# Mutating a nanobody against a winged helix-turn-helix protein

The target is a winged helix-turn-helix domain-containing protein from Nitrososphaerota incertae sedis.

Target sequence: MVDKETERRIIQIIKEYNTTSNGITKTEVARIFAERWSTSYTTIWDYIFDLIEIGKIELRKTKKKQSRLFLPE

Starting nanobody, numbered sequentially along the chain: QVKLEESGGGLVQAGGSLRLSCAASGRTDSIIMMGWFRQTPGKERELVAAIDLIDGDIHYADSVKGRFTISRDNAKSTVYLQMNSLKPEDTAVYYCAAYLDSDKKLYWGPGTQVTVSS

A model of the two together, with the target as the first chain:
Amino acid sequence: MVDKETERRIIQIIKEYNTTSNGITKTEVARIFAERWSTSYTTIWDYIFDLIEIGKIELRKTKKKQSRLFLPE
Amino acid sequence: QVKLEESGGGLVQAGGSLRLSCAASGRTDSIIMMGWFRQTPGKERELVAAIDLIDGDIHYADSVKGRFTISRDNAKSTVYLQMNSLKPEDTAVYYCAAYLDSDKKLYWGPGTQVTVSS
Repeated sequence: MVDKETERRIIQIIKEYNTTSNGITKTEVARIFAERWSTSYTTIWDYIFDLIEIGKIELRKTKKKQSRLFLPE
Repeated sequence: QVKLEESGGGLVQAGGSLRLSCAASGRTDSIIMMGWFRQTPGKERELVAAIDLIDGDIHYADSVKGRFTISRDNAKSTVYLQMNSLKPEDTAVYYCAAYLDSDKKLYWGPGTQVTVSS
């Protein structure tokens, strides 16, 4: 359901924010992706859910009660 | 084990309304996000609406924004999809999904059919 180029782009964004240790929200990934590649917001949300479903990215509840995207260990 | 059961689907005339419910049972303390997806035969499943139960974020697909509203029960194990101004193109099987933090997996209900006649 998600092509390899799109997967790579989303993973790149998440990886950039994982190095800051706080992760990134689903909304902010979609916003950054849309800005960088002029893609519809809704399509990017579909890709995020597809990648979550197949285990390529994951949501975690942070200590500050936030929902953030991370790359699996 | 977590179990999701959708209800509220059916046949409705264009312009009408339906309210879908998704009741979650088992491991509900681990659910951090719930959503509604839909699928027509021969097409890929598409996101309709999602609600993050931790931070309250809500997302709608552009095709339903302004017509559909996702909400949750204060008891926290049920989500709803209020569907107004229904169109024939909204005809699909609607699936509830829940993402569990404990095992990092998305779980799906069996789906409920919504049919909008012109």

All structures and binding effects here are model predictions, and experiments might show otherwise.

## 1. I54T

In the binder's CDR2, I54 rests against target K61, K65 and Q66. Could I54T cost the binder some of its grip?

No, the predicted grip stays about as before, so the starting design remains the parent, the best design so far. Threonine loses target K65 but hydrogen-bonds to the backbone of target S67, perhaps an even trade.

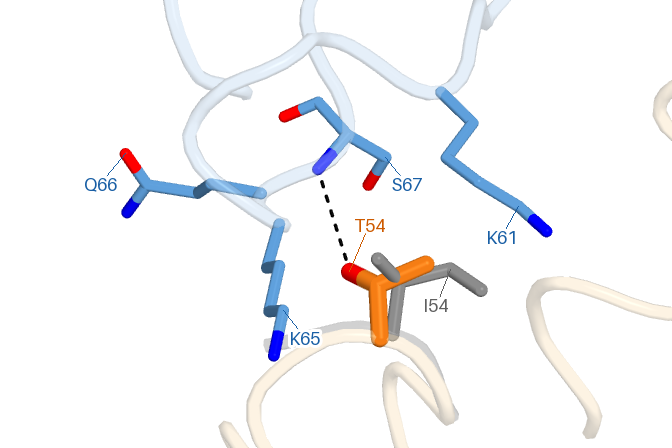
I54T near target K61, K65, Q66 and S67, with the old side chain gray, the new one orange and target residues blue. In every panel, a dashed line is a polar contact in that particular model; the text counts only contacts that most of the models share.

## 2. Y99E

CDR3's Y99 lies against target I52 and L59 and hydrogen-bonds to the L59 backbone. How does Y99E compare with the parent in affinity?

It is predicted to fall short. Glutamate still touches target L59 but loses I52 and the hydrogen bond. A charged side chain probably suits this hydrophobic patch poorly.

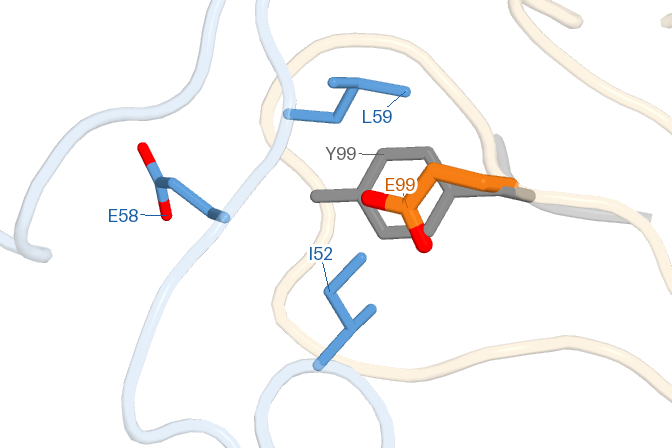
Y99E beside target I52, E58 and L59.

## 3. I32L/D52S/D101Q/K104Y

CDR1's I32 touches target L59, while CDR2's D52 forms a salt bridge with target K26 and a hydrogen bond with S67. In CDR3, D101 grazes target L59 through K61, and K104 meets target E58 and R60. How does I32L/D52S/D101Q/K104Y alter the interaction?

The modelled interaction is diminished. Leucine adds target R60 and tyrosine keeps the lysine's partners, but glutamine only brushes target K61 and serine forfeits the salt bridge and hydrogen bond. Those lost bonds are a plausible cause, though no mutation is isolated.

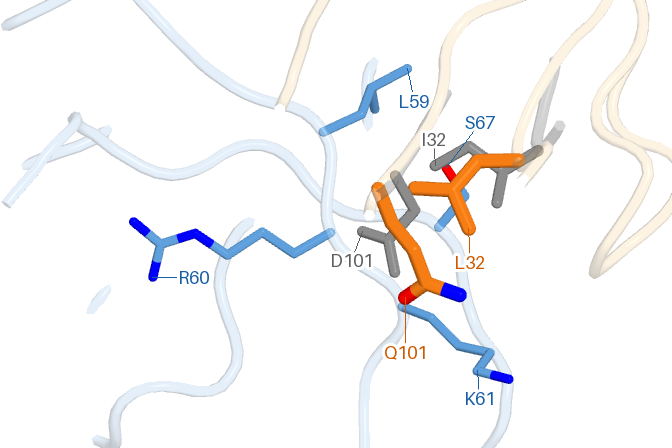
I32L and D101Q with target L59, R60, K61 and S67.

## 4. M33V/D52H/H59W/Y99M

CDR1's M33 contacts target K26, F49 and L59, and CDR2's H59 leans on target W45. Binder D52 pairs with target K26, and Y99 covers target I52 and L59. Does M33V/D52H/H59W/Y99M leave the target bound more firmly?

No, far less firmly in the prediction, which finds no reliable placement for this candidate. Removing a charge pair while reshaping the hydrophobic contacts may be too disruptive.

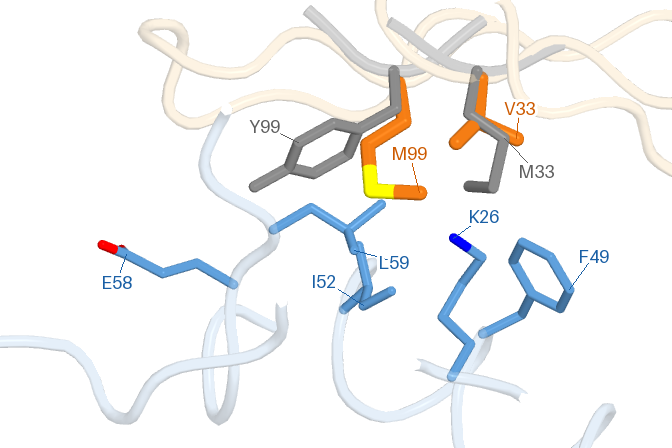
Y99M and M33V, laid onto the parent's pose, with target K26, F49, I52 and L59.

## 5. I54N/D55G/Y99M/D101N

Binder I54 meets target K61, K65 and Q66, and Y99 meets target I52 and L59. Binder D55 and D101 only skim the target, near S67 and K61 respectively. Could I54N/D55G/Y99M/D101N loosen the grip?

Yes, the predicted grip loosens greatly, and the binder's position becomes uncertain. Losing the ring at 99 and acidic groups near a lysine-rich surface could both contribute.

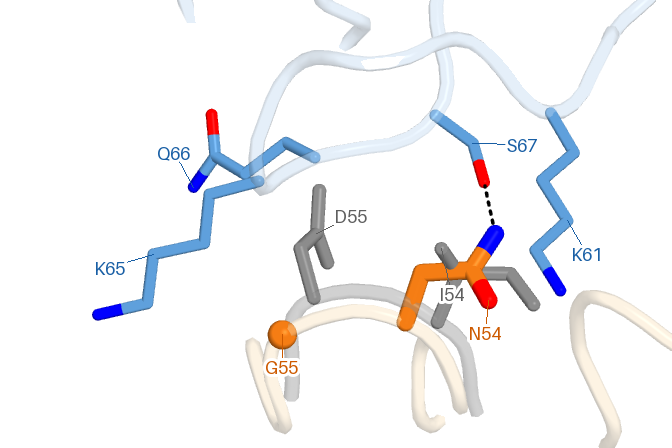
I54N and D55G near target K61, K65, Q66 and S67.

## 6. D52Y

Binder D52 bonds to target K26 and S67. How does D52Y compare with the parent in affinity?

Its computed affinity is lower. Tyrosine lies against target K26, F49 and L59, while binder M33 loses target K26 and L59. Binder D55 and D57 now pair with the lysine, but apparently cannot compensate for a bulky ring replacing a well-placed acid.

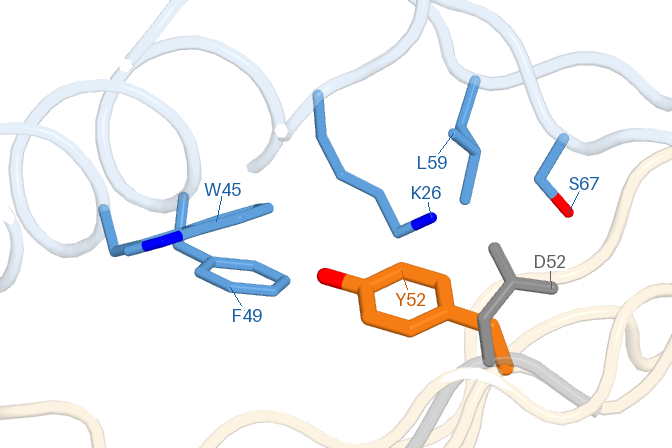
D52Y among target K26, W45, F49, L59 and S67.

## 7. I32L/Y99F/D101E/K104S

Binder I32 and Y99 both touch target L59, the tyrosine also bonding to its backbone. Binder D101 grazes target L59 through K61, and K104 lies along target E58 and R60. What does I32L/Y99F/D101E/K104S do to the interaction?

It weakens the predicted interaction. Leucine and glutamate gain contact with target R60 and K61, but serine scarcely reaches the target, and phenylalanine, lacking a hydroxyl, loses the hydrogen bond. Either loss might outweigh the gains.

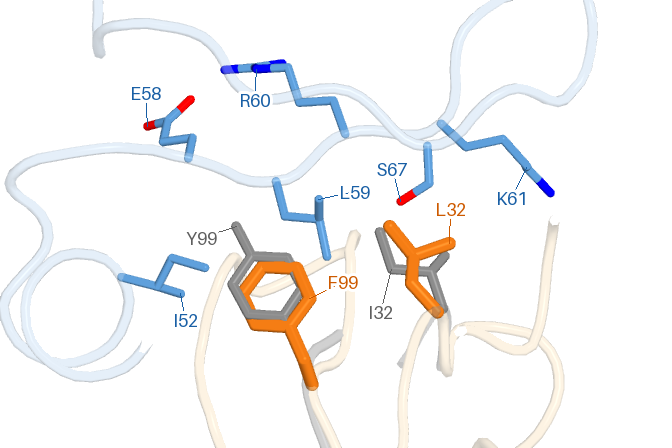
Y99F and I32L with target I52, L59, R60 and K61.

## 8. Y99H

Binder Y99 combines a ring against target I52 and L59 with a hydrogen bond to the L59 backbone. Does Y99H hold the target more firmly?

Yes, it is predicted to, and this candidate becomes the parent. Histidine preserves both roles, while binder M33 and A50 gain contact with target W45. The smaller ring may let this version of the interface settle differently.

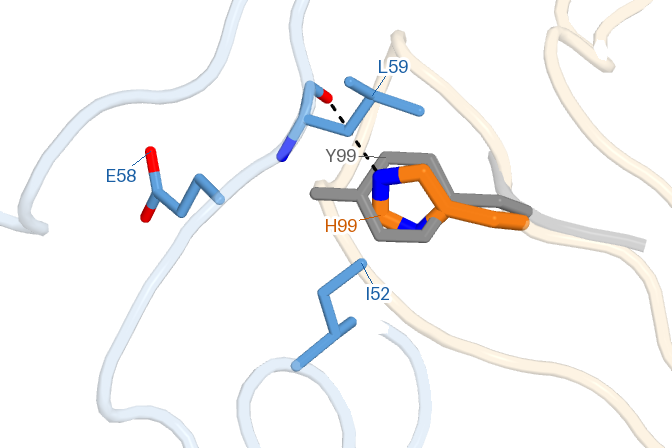
Y99H beside target I52, E58 and L59.

## 9. D52Y

In the parent carrying H99, binder D52 rests against target K26, pairs with its charge and hydrogen-bonds to target S67. Could D52Y cost some grip here?

Yes, the modelled grip loosens sharply, leaving no dependable arrangement of the complex. Tyrosine fares poorly in both backgrounds, suggesting that this site needs a small acid.

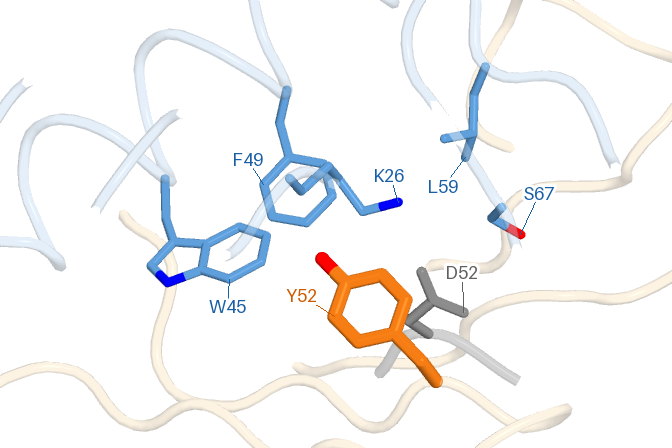
D52Y with target K26, W45, F49, L59 and S67.

## 10. M33L

Binder M33 now sits against target W45, F49 and L59. How does M33L compare with the parent in affinity?

It outperforms the parent in the prediction and replaces it. Leucine touches the same residues, so the contacts do not explain the gain. Its branched, less flexible side chain may fit this particular background better.

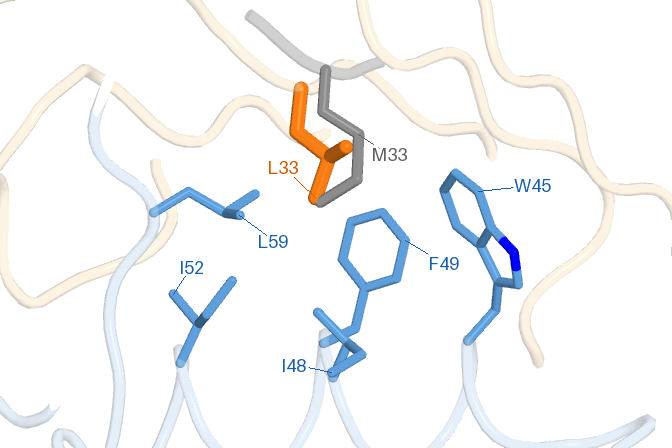
M33L among target W45, I48, F49, I52 and L59.

## 11. D57S

CDR2's D57 touches target W45. How does D57S alter the interaction?

The computed interaction is essentially unaltered, and the parent stays. Serine keeps the tryptophan contact, which presumably needs no negative charge.

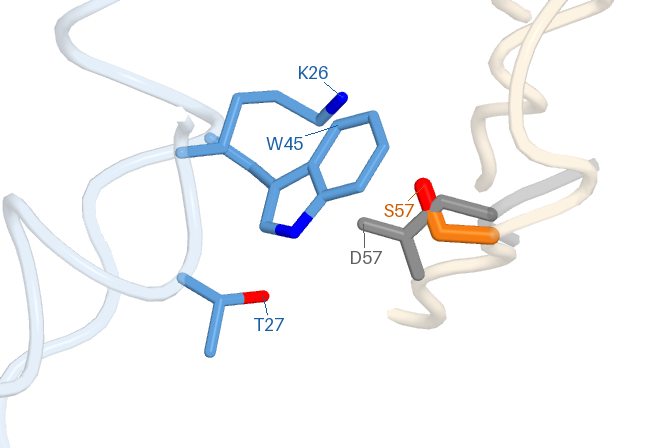
D57S near target K26, T27 and W45.

## 12. M34T

CDR1's M34 makes no lasting contact with the target. Does M34T leave the target bound more firmly?

No, about as firmly according to the model, so the mutation is set aside. Threonine only grazes target F49, probably too lightly to matter.

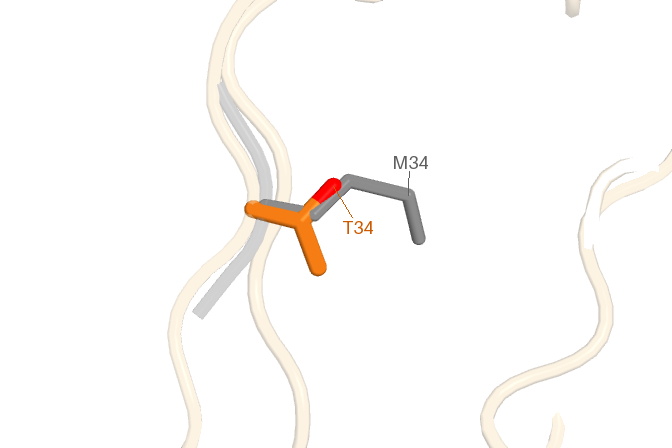
M34T, with no target residue close enough to be drawn.

## 13. I32L/L33W/D57E/D101W

Binder I32 lies along target L59 through K61, and L33 meets target W45, F49 and L59. Binder D57 touches target W45, and D101 hydrogen-bonds to the backbone of target K61. Could I32L/L33W/D57E/D101W weaken the grip?

Yes, the predicted grip weakens drastically, with no trustworthy binding geometry. The tryptophans may crowd the interface, although none of these mutations is tested alone.

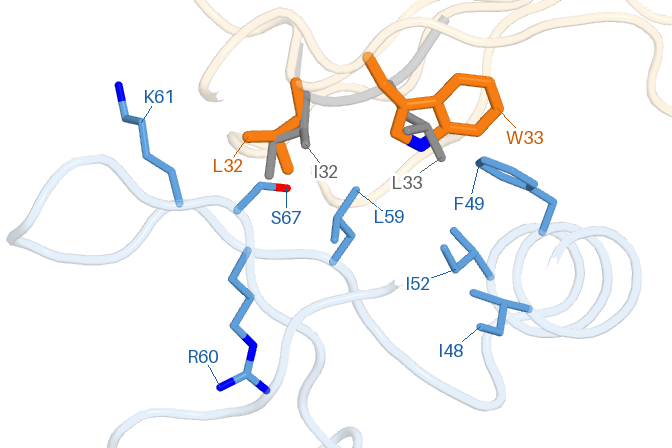
I32L and L33W with target F49, I52, L59, R60 and K61.

## 14. G35T/D52E/H99D/L106V

CDR1's G35 skims target F49, and binder D52 bonds to target K26 and S67. In CDR3, H99 meets target I52, E58 and L59, and L106 meets target F49, I52 and E53. How does G35T/D52E/H99D/L106V compare in affinity?

It is expected to fall far short, and the model cannot place it with confidence. An acid at 99 is one suspect, given Y99E, but lengthening residue 52 or altering the contacts with target F49 could also hurt.

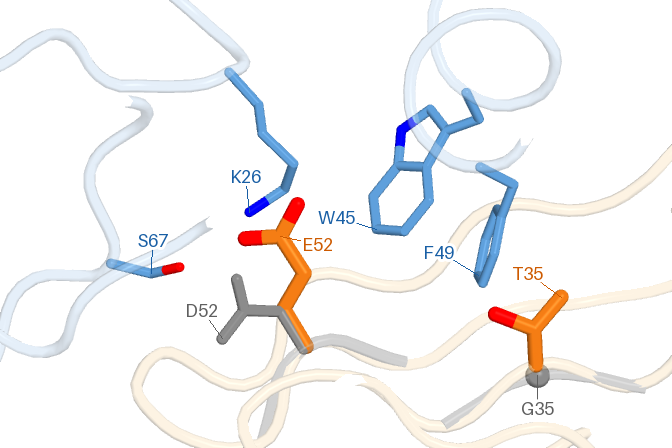
D52E and G35T, laid onto the parent's pose, with target K26, W45, F49 and S67.

## 15. M34T/I54V/D57S/H99Y

Binder M34 has no steady partner, I54 meets target K61 and K65 through S67, and D57 touches target W45. Binder H99 contacts target I52, E58 and L59. How does M34T/I54V/D57S/H99Y alter the interaction?

The predicted interaction is enhanced, making this candidate the parent. Threonine brushes target F49, valine releases target K65, serine keeps target W45, and tyrosine retains the bond to the target L59 backbone. Binder H59 also gains target T43. The contacts offer no clear explanation: M34T and D57S were each neutral alone, and histidine earlier beat tyrosine, so the benefit may depend on the combination.

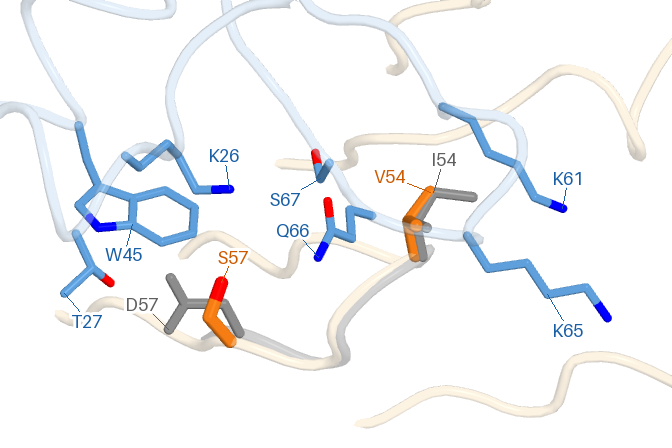
I54V and D57S with target W45, K61, K65, Q66 and S67.

## 16. L53Y/S57D/I58T/L106M

In CDR2, L53 has no steady partner, S57 touches target W45, and I58 grazes it. Binder L106 rests on target F49 and E53. Does L53Y/S57D/I58T/L106M bind the target more firmly?

No, much less firmly in the model. Methionine adds target I52, but tyrosine and threonine make no stable contact, and aspartate leaves target W45 to hydrogen-bond with T27. Binder D55 loses a salt bridge to target K26, and binder H59 loses target T43, suggesting an unfavorable shift of CDR2.

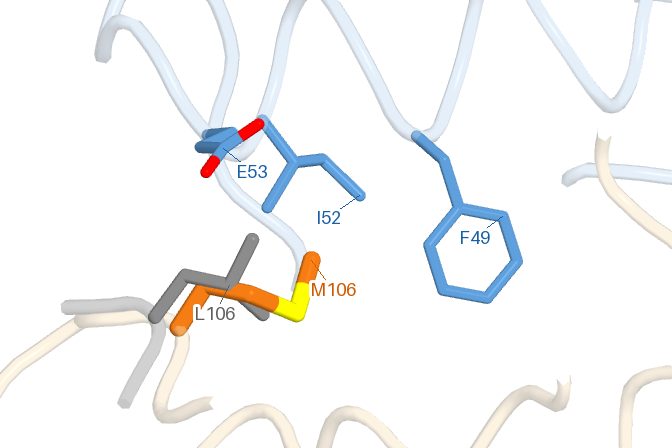
L106M beside target F49, I52 and E53.

## 17. I32Q/V54I/G56N/S57D

Binder I32 contacts target L59 and R60, and V54 contacts target K61, Q66 and S67. Binder G56 has no steady partner, while S57 touches target W45. Could I32Q/V54I/G56N/S57D cost some grip?

Yes, the computed grip loosens greatly. Glutamine hydrogen-bonds to target S67 and the R60 backbone, isoleucine regains target K65, and asparagine finds no partner. Aspartate again bonds to target T27, and binder D55 and H59 again lose target K26 and T43. S57D may disturb CDR2 in this background, though it is not isolated and earlier parents tolerated D57.

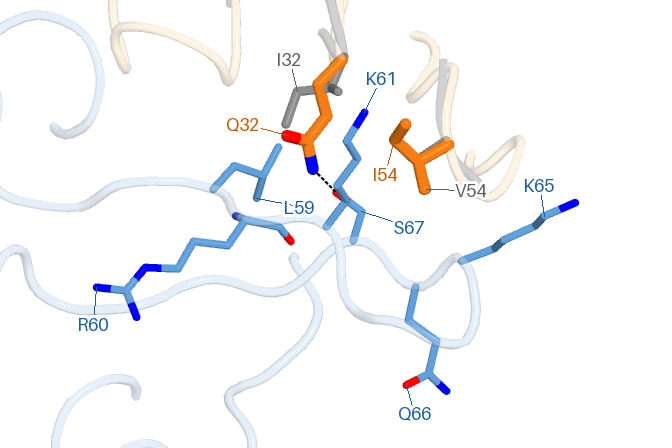
V54I and I32Q with target L59, R60, K61, K65, Q66 and S67.

## 18. L33M

Binder L33 nestles against target W45, F49 and L59. How does L33M compare with the parent in affinity?

The predicted affinities match closely, and leucine stays. Methionine reaches the same residues, so leucine's earlier advantage appears to depend on its surroundings.

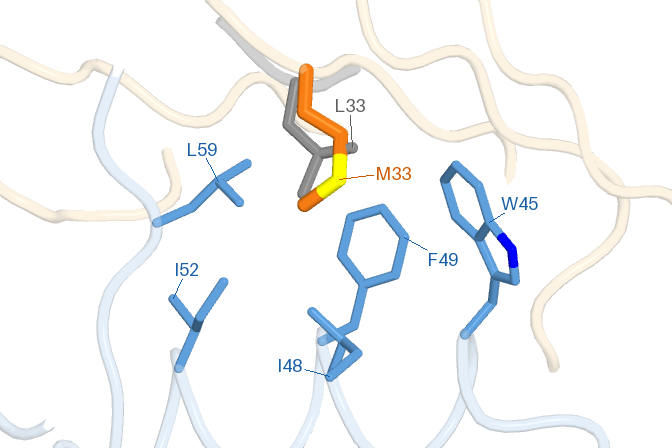
L33M among target W45, I48, F49, I52 and L59.

## What this target wants from a binder

The best design is candidate 15, predicted to bind far better than the start. It carries M33L/M34T/I54V/D57S, with position 99 back to tyrosine.

Final sequence: QVKLEESGGGLVQAGGSLRLSCAASGRTDSIILTGWFRQTPGKERELVAAIDLVDGSIHYADSVKGRFTISRDNAKSTVYLQMNSLKPEDTAVYYCAAYLDSDKKLYWGPGTQVTVSS

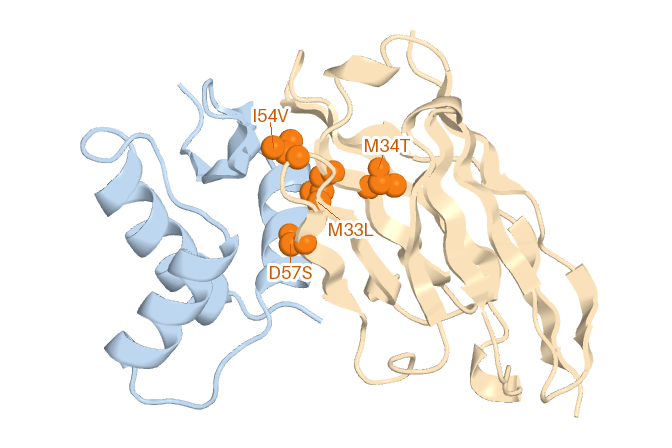
The final complex, with the target pale blue, the binder pale orange and side chains that differ from the start as orange spheres.

The predictions favor hydrophobic cover for target W45, F49, I52 and L59. Leucine or methionine serves at binder position 33, supported by I32, F37, L47, A50, H59 and L106. At binder 99, they favor a ring that can hydrogen-bond to the target L59 backbone, either tyrosine or histidine depending on the background.

Around this patch, they favor keeping binder D52 opposite target K26 and S67. The final model also pairs binder D55 with target K26, and binder R45 and W108 with target E53. Compact side chains suit binder 54 and 57, with valine and serine in the best combination.

The predictions disfavor an acid at binder 99 and tyrosine at 52. Less certainly, they argue against tryptophan at 33 and against restoring aspartate at 57 in the final design.